Interviewer: The target is the UPF0102 protein LEUCIP111803_00473, or possibly one domain of it: MNRTASPDRAPDPHRIDSARRQGPGHNRALGARGEALAAEYLEGIGYHLLARNWRSGRAGELDLIARDGDEIVAIEVKTRSGLQAGHPLEAITLAKARRLRRLLLDWAHAHHERGAALRIDAIGILLRPDRAPDIHHLQGIS

The starting design is a 67-residue minibinder: MSEKEREEKKAKRLFENIYRFYREYFKSLGFSDEEFNKRFTKFLKKFFKDNLGLLKLFLKFFKEKLE

Folding the sequences together gives this model.
Amino acid sequence: MNRTASPDRAPDPHRIDSARRQGPGHNRALGARGEALAAEYLEGIGYHLLARNWRSGRAGELDLIARDGDEIVAIEVKTRSGLQAGHPLEAITLAKARRLRRLLLDWAHAHHERGAALRIDAIGILLRPDRAPDIHHLQGIS
Amino acid sequence: MSEKEREEKKAKRLFENIYRFYREYFKSLGFSDEEFNKRFTKFLKKFFKDNLGLLKLFLKFFKEKLE
């Protein structure tokens, strides 16, 4: 803990401020907001969340892991604010989807889910200040 | 059945999932069929940029949808 006055201003991960320019803090808050919305959406359609922000150490990370019936699903969440070029999910490639599947296999082995059917989903979220979030779910990209 | 048939069946299912998603999404944005076709083709080329064989197969599936 700091022993004197804190020299740094830590970003507030819960503050989302469309009018203020806080580079890393804004992007981190945006991503956290999008992941929370995706998690809520998934539970609303019957998925059961198993993990959030799981890291495979050196290999990478999975945003959300959930069970959908008999399937274990990793869900890649892409969040954008404002009108940027392209849909949030346009950045996802087959190579990325295959890498996510390899990570999910690692998770399944480490968590006693060997033999489970595995699936990769993607959720794109567009957040705009005065509008409800746009949530788009692409089920089964791998 | 043959392994080739199973692989094409899997590819066709993936194509249908992606096609339905983008058809619905672009329709919600009010895109014409011509604008959808152009944007979806661009997406397929980006999504399969590292796999020309699958790109060609998916473009074939897409052409069949346009019939």

Where do they meet?

Designer: The site takes in target residues 85 to 98, a loop running into a helix, and 136 to 141, a strand running into a loop. The binder addresses it with its first two helices. All the structures and binding changes here are computed predictions, not observations.

Interviewer: Take N51M. Binder N51 sits in a loop and grazes target L94 and R98. How does the variant bind compared with the start?

Designer: It is predicted to bind more weakly, so the start remains the current lead. The variant has no reliable placement, so contacts can't explain the drop, though a polar side chain may suit the neighborhood of R98 better.

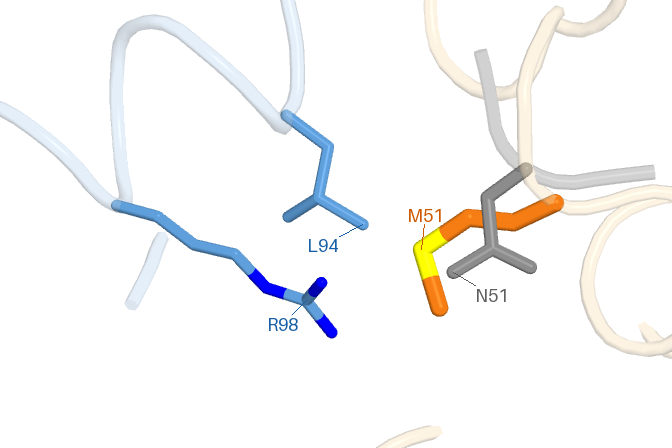
N51M with target L94 and R98, showing the old side chain in gray, the new one in orange and target residues in blue. Each close-up shows one of several predicted models, with close polar atoms joined by dashes; the description keeps to bonds found in a majority of the models.

Interviewer: In binder helix 1, F21 lies against target H87, L89, H136, H137 and L138, while Y22 brushes H87, L89 and E90. In helix 2, F47 covers target I92, T93 and L94, with a backbone-to-backbone hydrogen bond to L94. How does F21E with Y22R and F47L stack up?

Designer: Behind the current lead, by prediction, and with no clear binding position. Losing three aromatic rings may strip away too much packing, but no single mutation can be blamed.

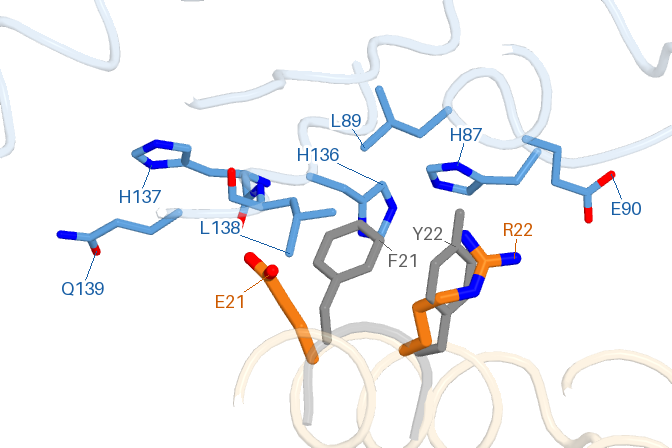
F21E and Y22R, overlaid on the earlier pose, with target H87, L89, E90 and H136 to Q139.

Interviewer: Binder R39 and F48, in helix 2, respectively skim target G86 and rest on L94. K49, in the following loop, has no regular partner. Is the binder improved by R39A, F48L and K49N?

Designer: It appears not; predicted binding worsens, and the placement is uncertain. Leucine might cover L94 less well than a ring does, but that effect isn't isolated.

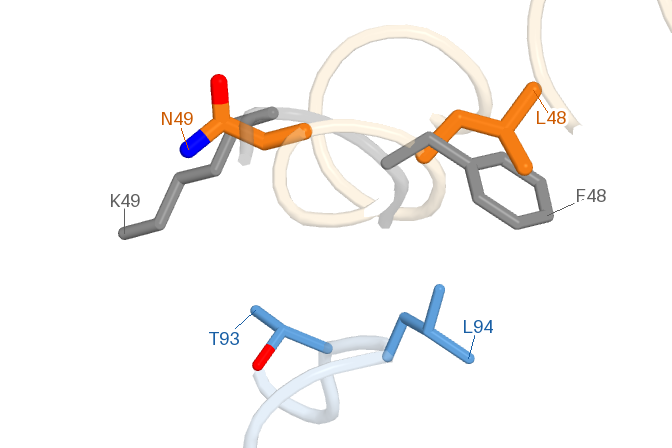
F48L and K49N, overlaid on the earlier pose, with target T93 and L94.

Interviewer: Y25, in binder helix 1, leans on target H87 and H136. Should Y25F be avoided?

Designer: No, it boosts predicted binding, and this design becomes the current lead. F25 keeps both histidine contacts, and binder N17 gains a hydrogen bond to the backbone of target Q139. The ring seems sufficient here, and the hydroxyl may have cost more to pull out of water than it repaid.

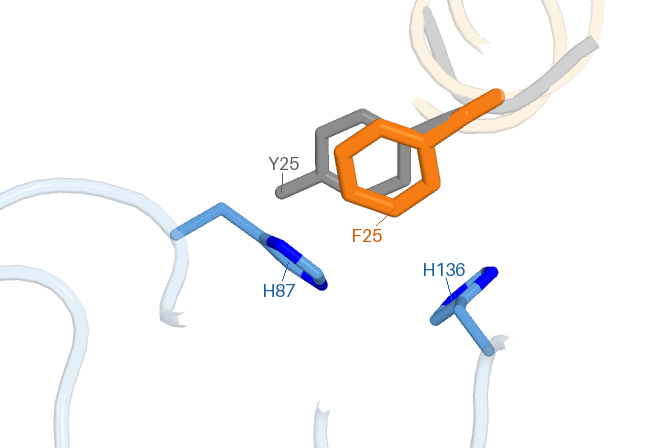
Y25F with target H87 and H136.

Interviewer: Further along that helix, L29 has no lasting contact with the target. Describe how the L29Q variant binds.

Designer: More weakly than the current lead, the prediction says. Q29 finds no partner either. Binder R39 loses a salt bridge to target E90, but that indirect change may not be the cause.

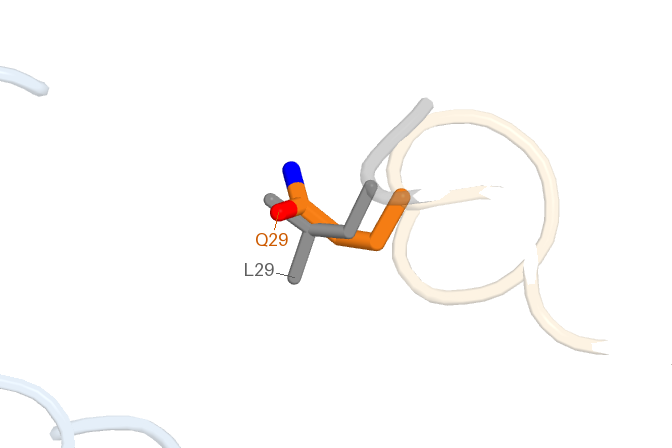
L29Q, with no target residue close enough to draw.

Interviewer: Now N17Q, F21H and Y22F, all in helix 1. In the current lead, N17 hydrogen-bonds to the target backbone at Q139 and G140, F21 contacts L89 and H136 to L138, and Y22 touches L89 and hydrogen-bonds to its backbone. Where does this design stand?

Designer: Far ahead in predicted binding, so all three join Y25F in the current lead. Q17 lies against target Q139 and bonds to its backbone. H21 touches H136 and L138, and hydrogen-bonds to H136 and the H137 backbone. F22 spreads over H87, L89 and E90, while binder F25 now reaches G86 and P88. Polar pairing at the strand and broader ring packing on the loop plausibly help, but the credit belongs to the set.

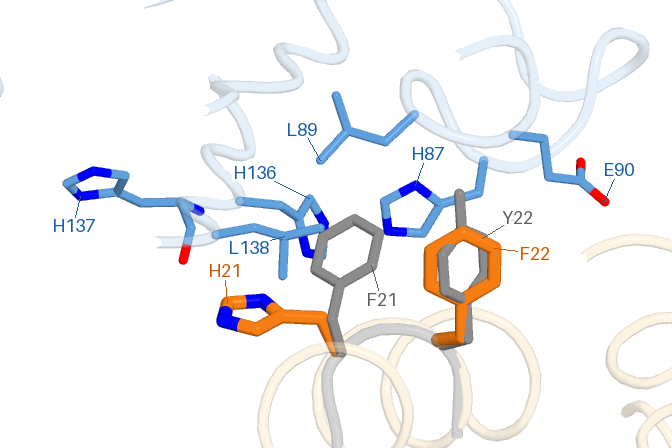
F21H and Y22F, with the old binder overlaid on the new pose, beside target H87, L89, E90 and H136 to L138.

Interviewer: Binder L14, in helix 1, rests on target I141, H21 has those bonds to the strand, and N51 still grazes L94 and R98. Do L14T, H21N and N51M improve things?

Designer: It appears not; computed binding worsens sharply, and no dependable pose emerges. Threonine offers I141 less hydrophobic surface, and asparagine may not reach histidine's partners. N51M was already unfavorable alone, but its share here is unknown.

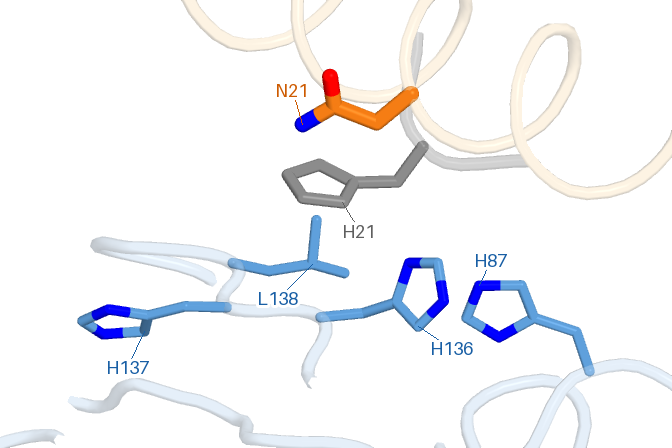
H21N, overlaid on the earlier pose, with target H87, H136, H137 and L138.

Interviewer: Binder F22 covers target H87, L89 and E90, its helix 1 neighbor F26 meets H87 and E90, and F47 holds I92 to L94. Should F22M with F26V and F47M be avoided?

Designer: Yes, predicted binding drops steeply. M22 keeps only H87, V26 loses touch, and M47 keeps only I92, without the backbone bond to L94. Binder H21 also slips off L138, and F25 off G86 and P88. New contacts, from binder F25 to target L83 and binder F43 to target L89, don't compensate. The rings together probably seat the binder in a way that smaller or more flexible side chains cannot.

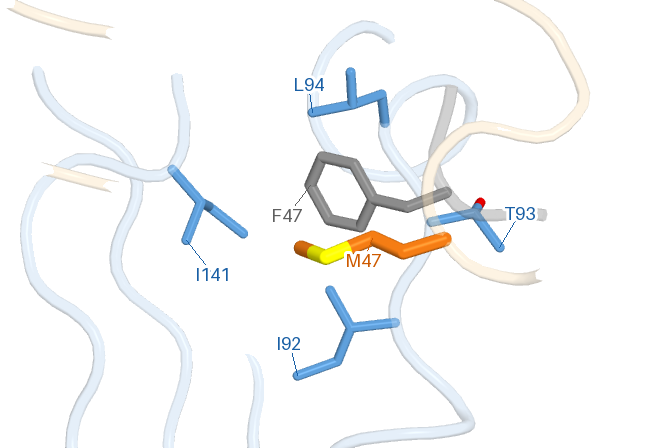
F47M with target I92, T93, L94 and I141.

Interviewer: L54, in binder helix 3, only brushes target L94 and R98. How does L54V compare with the current lead?

Designer: It is expected to bind more weakly. V54 has no persistent target contact. Valine is shorter and less comfortable in a helix, so either reach or helix stability could matter.

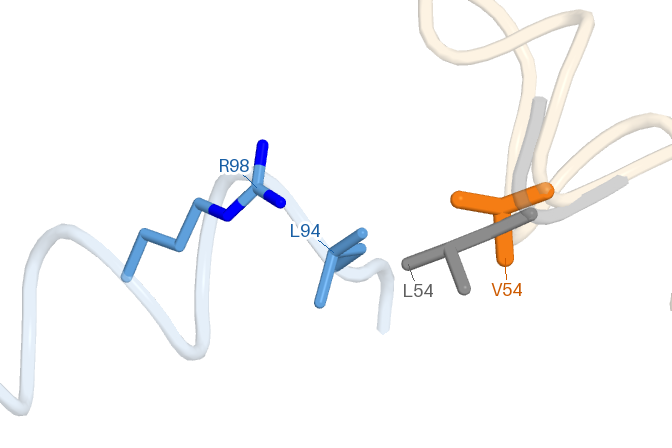
L54V with target L94 and R98.

Interviewer: Next door, binder G53 has no regular target contact. How does G53D stack up?

Designer: Roughly level in the prediction, so G53 stays. D53 doesn't engage the target either, which may be why its charge is tolerated. Binder F25 trades target H136 for L83, with no clear consequence.

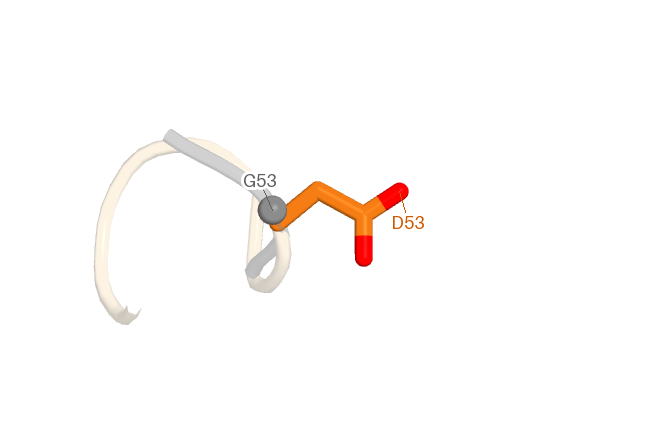
G53D, with no target residue near enough to show.

Interviewer: Back to binder N51 and its faint contact with target L94 and R98. Is the binder improved by N51Q?

Designer: It appears not; predicted binding hardly changes, and N51 stays. Q51 does settle against L94 and hydrogen-bond to R98. Keeping an amide may explain why it is tolerated where methionine isn't, but added contacts need not bring a net gain.

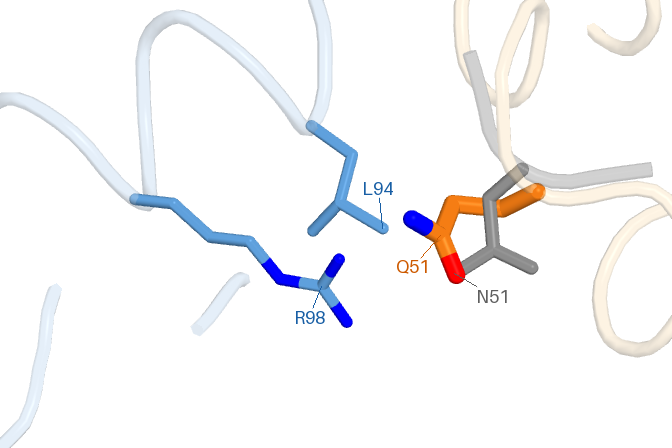
N51Q with target L94 and R98.

Interviewer: Binder H21 touches target H136 and L138, with hydrogen bonds to H136 and the H137 backbone. Should H21E be avoided?

Designer: No, it boosts modelled binding and is carried into the current lead. E21 gives up the H137 bond but hydrogen-bonds to both H87 and H136, lying against them and L138. A carboxylate seems well suited to bridging the histidines. Glutamate also appeared here in the weaker design with Y22R and F47L, so a losing combination can contain a residue that helps in another setting.

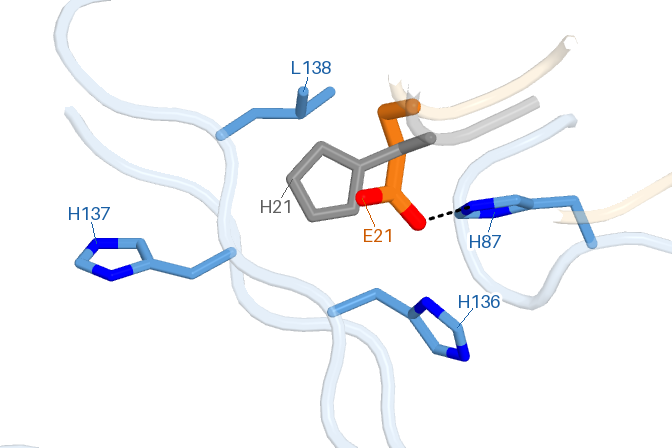
H21E with target H87, H136, H137 and L138.

Interviewer: Binder R39 now lies along target E90 and forms a salt bridge with it. Describe how R39K binds.

Designer: About as well as the current lead, by prediction, so R39 stays. K39 makes no sustained target contact, which suggests the salt bridge adds little, as is common for charge pairs exposed to water.

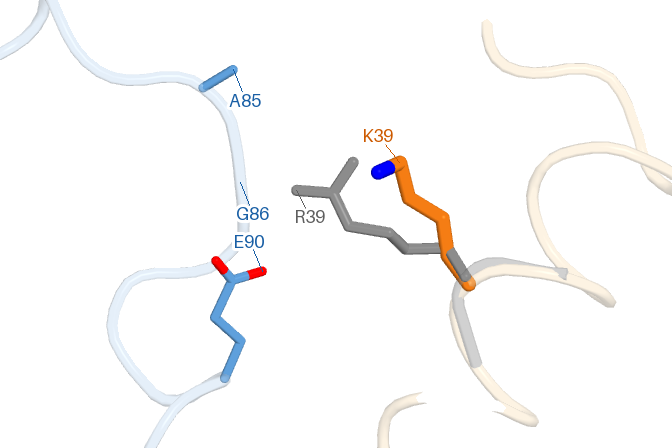
R39K with target A85, G86 and E90.

Interviewer: Binder F22 sits on target H87, L89 and E90, F25 on G86, H87, P88 and H136, and R39 pairs with E90. Where does F22N with F25Y and R39L land?

Designer: Far behind in computed binding, with no trustworthy placement. Since the salt bridge looks dispensable, I suspect the lost ring at 22, perhaps compounded by the hydroxyl at 25, but this design can't separate them.

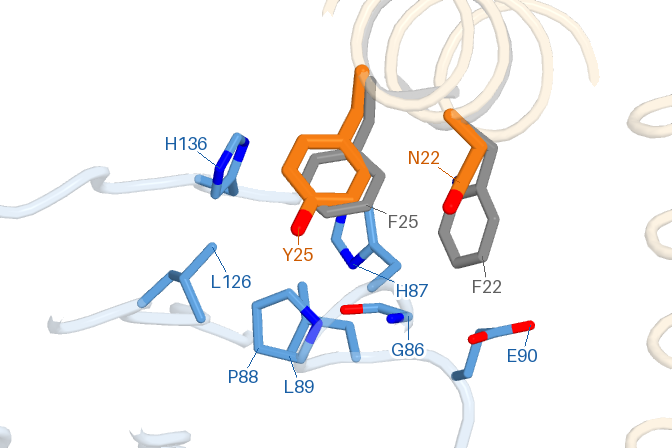
F25Y and F22N, overlaid on the earlier pose, with target G86 to E90, L126 and H136.

Interviewer: Binder F25 has those same contacts, F26 meets target H87 and E90, and L57, in helix 3, has no regular partner. Do F25Y, F26Y and L57F improve the binder?

Designer: It appears not; predicted binding is about the same, and the current lead stands. Y25 keeps the ring's contacts and hydrogen-bonds to the target backbone at Q84 and G86. Y26 touches H87 and bonds to its backbone but leaves E90, and F57 stays unengaged. Binder L29 and N51 gain packing with target A85 and L94 respectively, while R39 loses its salt bridge. The new hydrogen bonds may only repay the cost of taking the hydroxyls out of water.

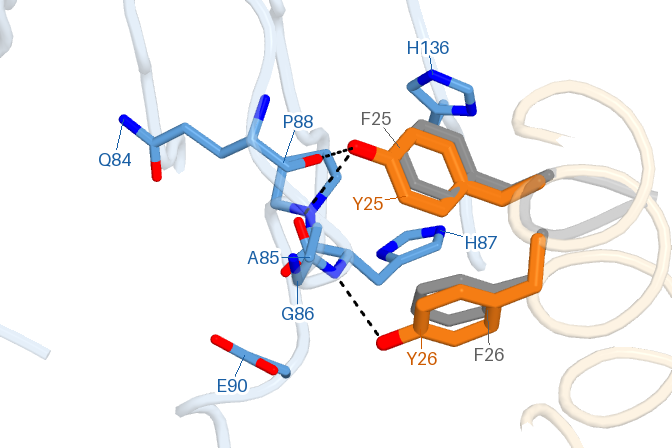
F25Y and F26Y with target Q84 to P88, E90 and H136.

Interviewer: Binder L14 rests on target I141, E21 bridges H87 and H136 beside L138, and L54 skims L94 and R98. Should L14Y with E21F and L54M be avoided?

Designer: Yes, predicted binding drops heavily, and the pose is unresolved. Phenylalanine cannot make glutamate's hydrogen bonds, and tyrosine may crowd I141, though both explanations are inferences from a combined change.

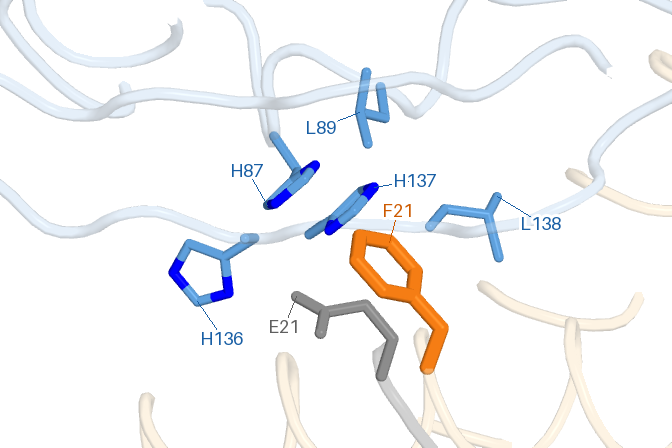
E21F, overlaid on the earlier pose, with target H87, L89 and H136 to L138.

Interviewer: Which design is best overall?

Designer: The one carrying N17Q, F21E, Y22F and Y25F relative to the start. It is predicted to bind far better than the starting design, with a confidently modelled interface.

Its sequence is: MSEKEREEKKAKRLFEQIYREFREFFKSLGFSDEEFNKRFTKFLKKFFKDNLGLLKLFLKFFKEKLE

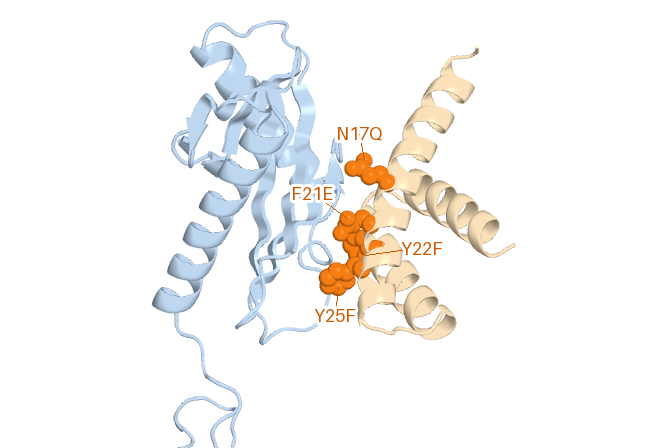
The whole final complex, with the target in pale blue, the binder in pale orange and side chains that differ from the start as orange spheres.

Interviewer: So what does this target want from a binder?

Designer: The predictions favor a polar anchor beside aromatic packing. At binder position 21 they favor glutamate, bonding to target H87 and H136. Around it they favor phenylalanines at 22, 25 and 26, covering the target loop from G86 to E90, although tyrosines at 25 and 26 are tolerated together in a design where both hydroxyls find partners.

Along the target's strand and the loop beyond, the best model has binder Q17 bonding to the Q139 backbone, I18 against L138 and L14 against I141. From helix 2, F43 meets target E90, F47 covers I92 to L94 with a backbone bond, and F48 adds to the L94 contact. None of these is tested alone.

Toward the edges, the predictions tolerate lysine at 39, glutamine at 51 and aspartate at 53. They argue against L29Q, N51M and L54V, and against combinations that strip out the interface rings or replace L14 together with the anchor at 21.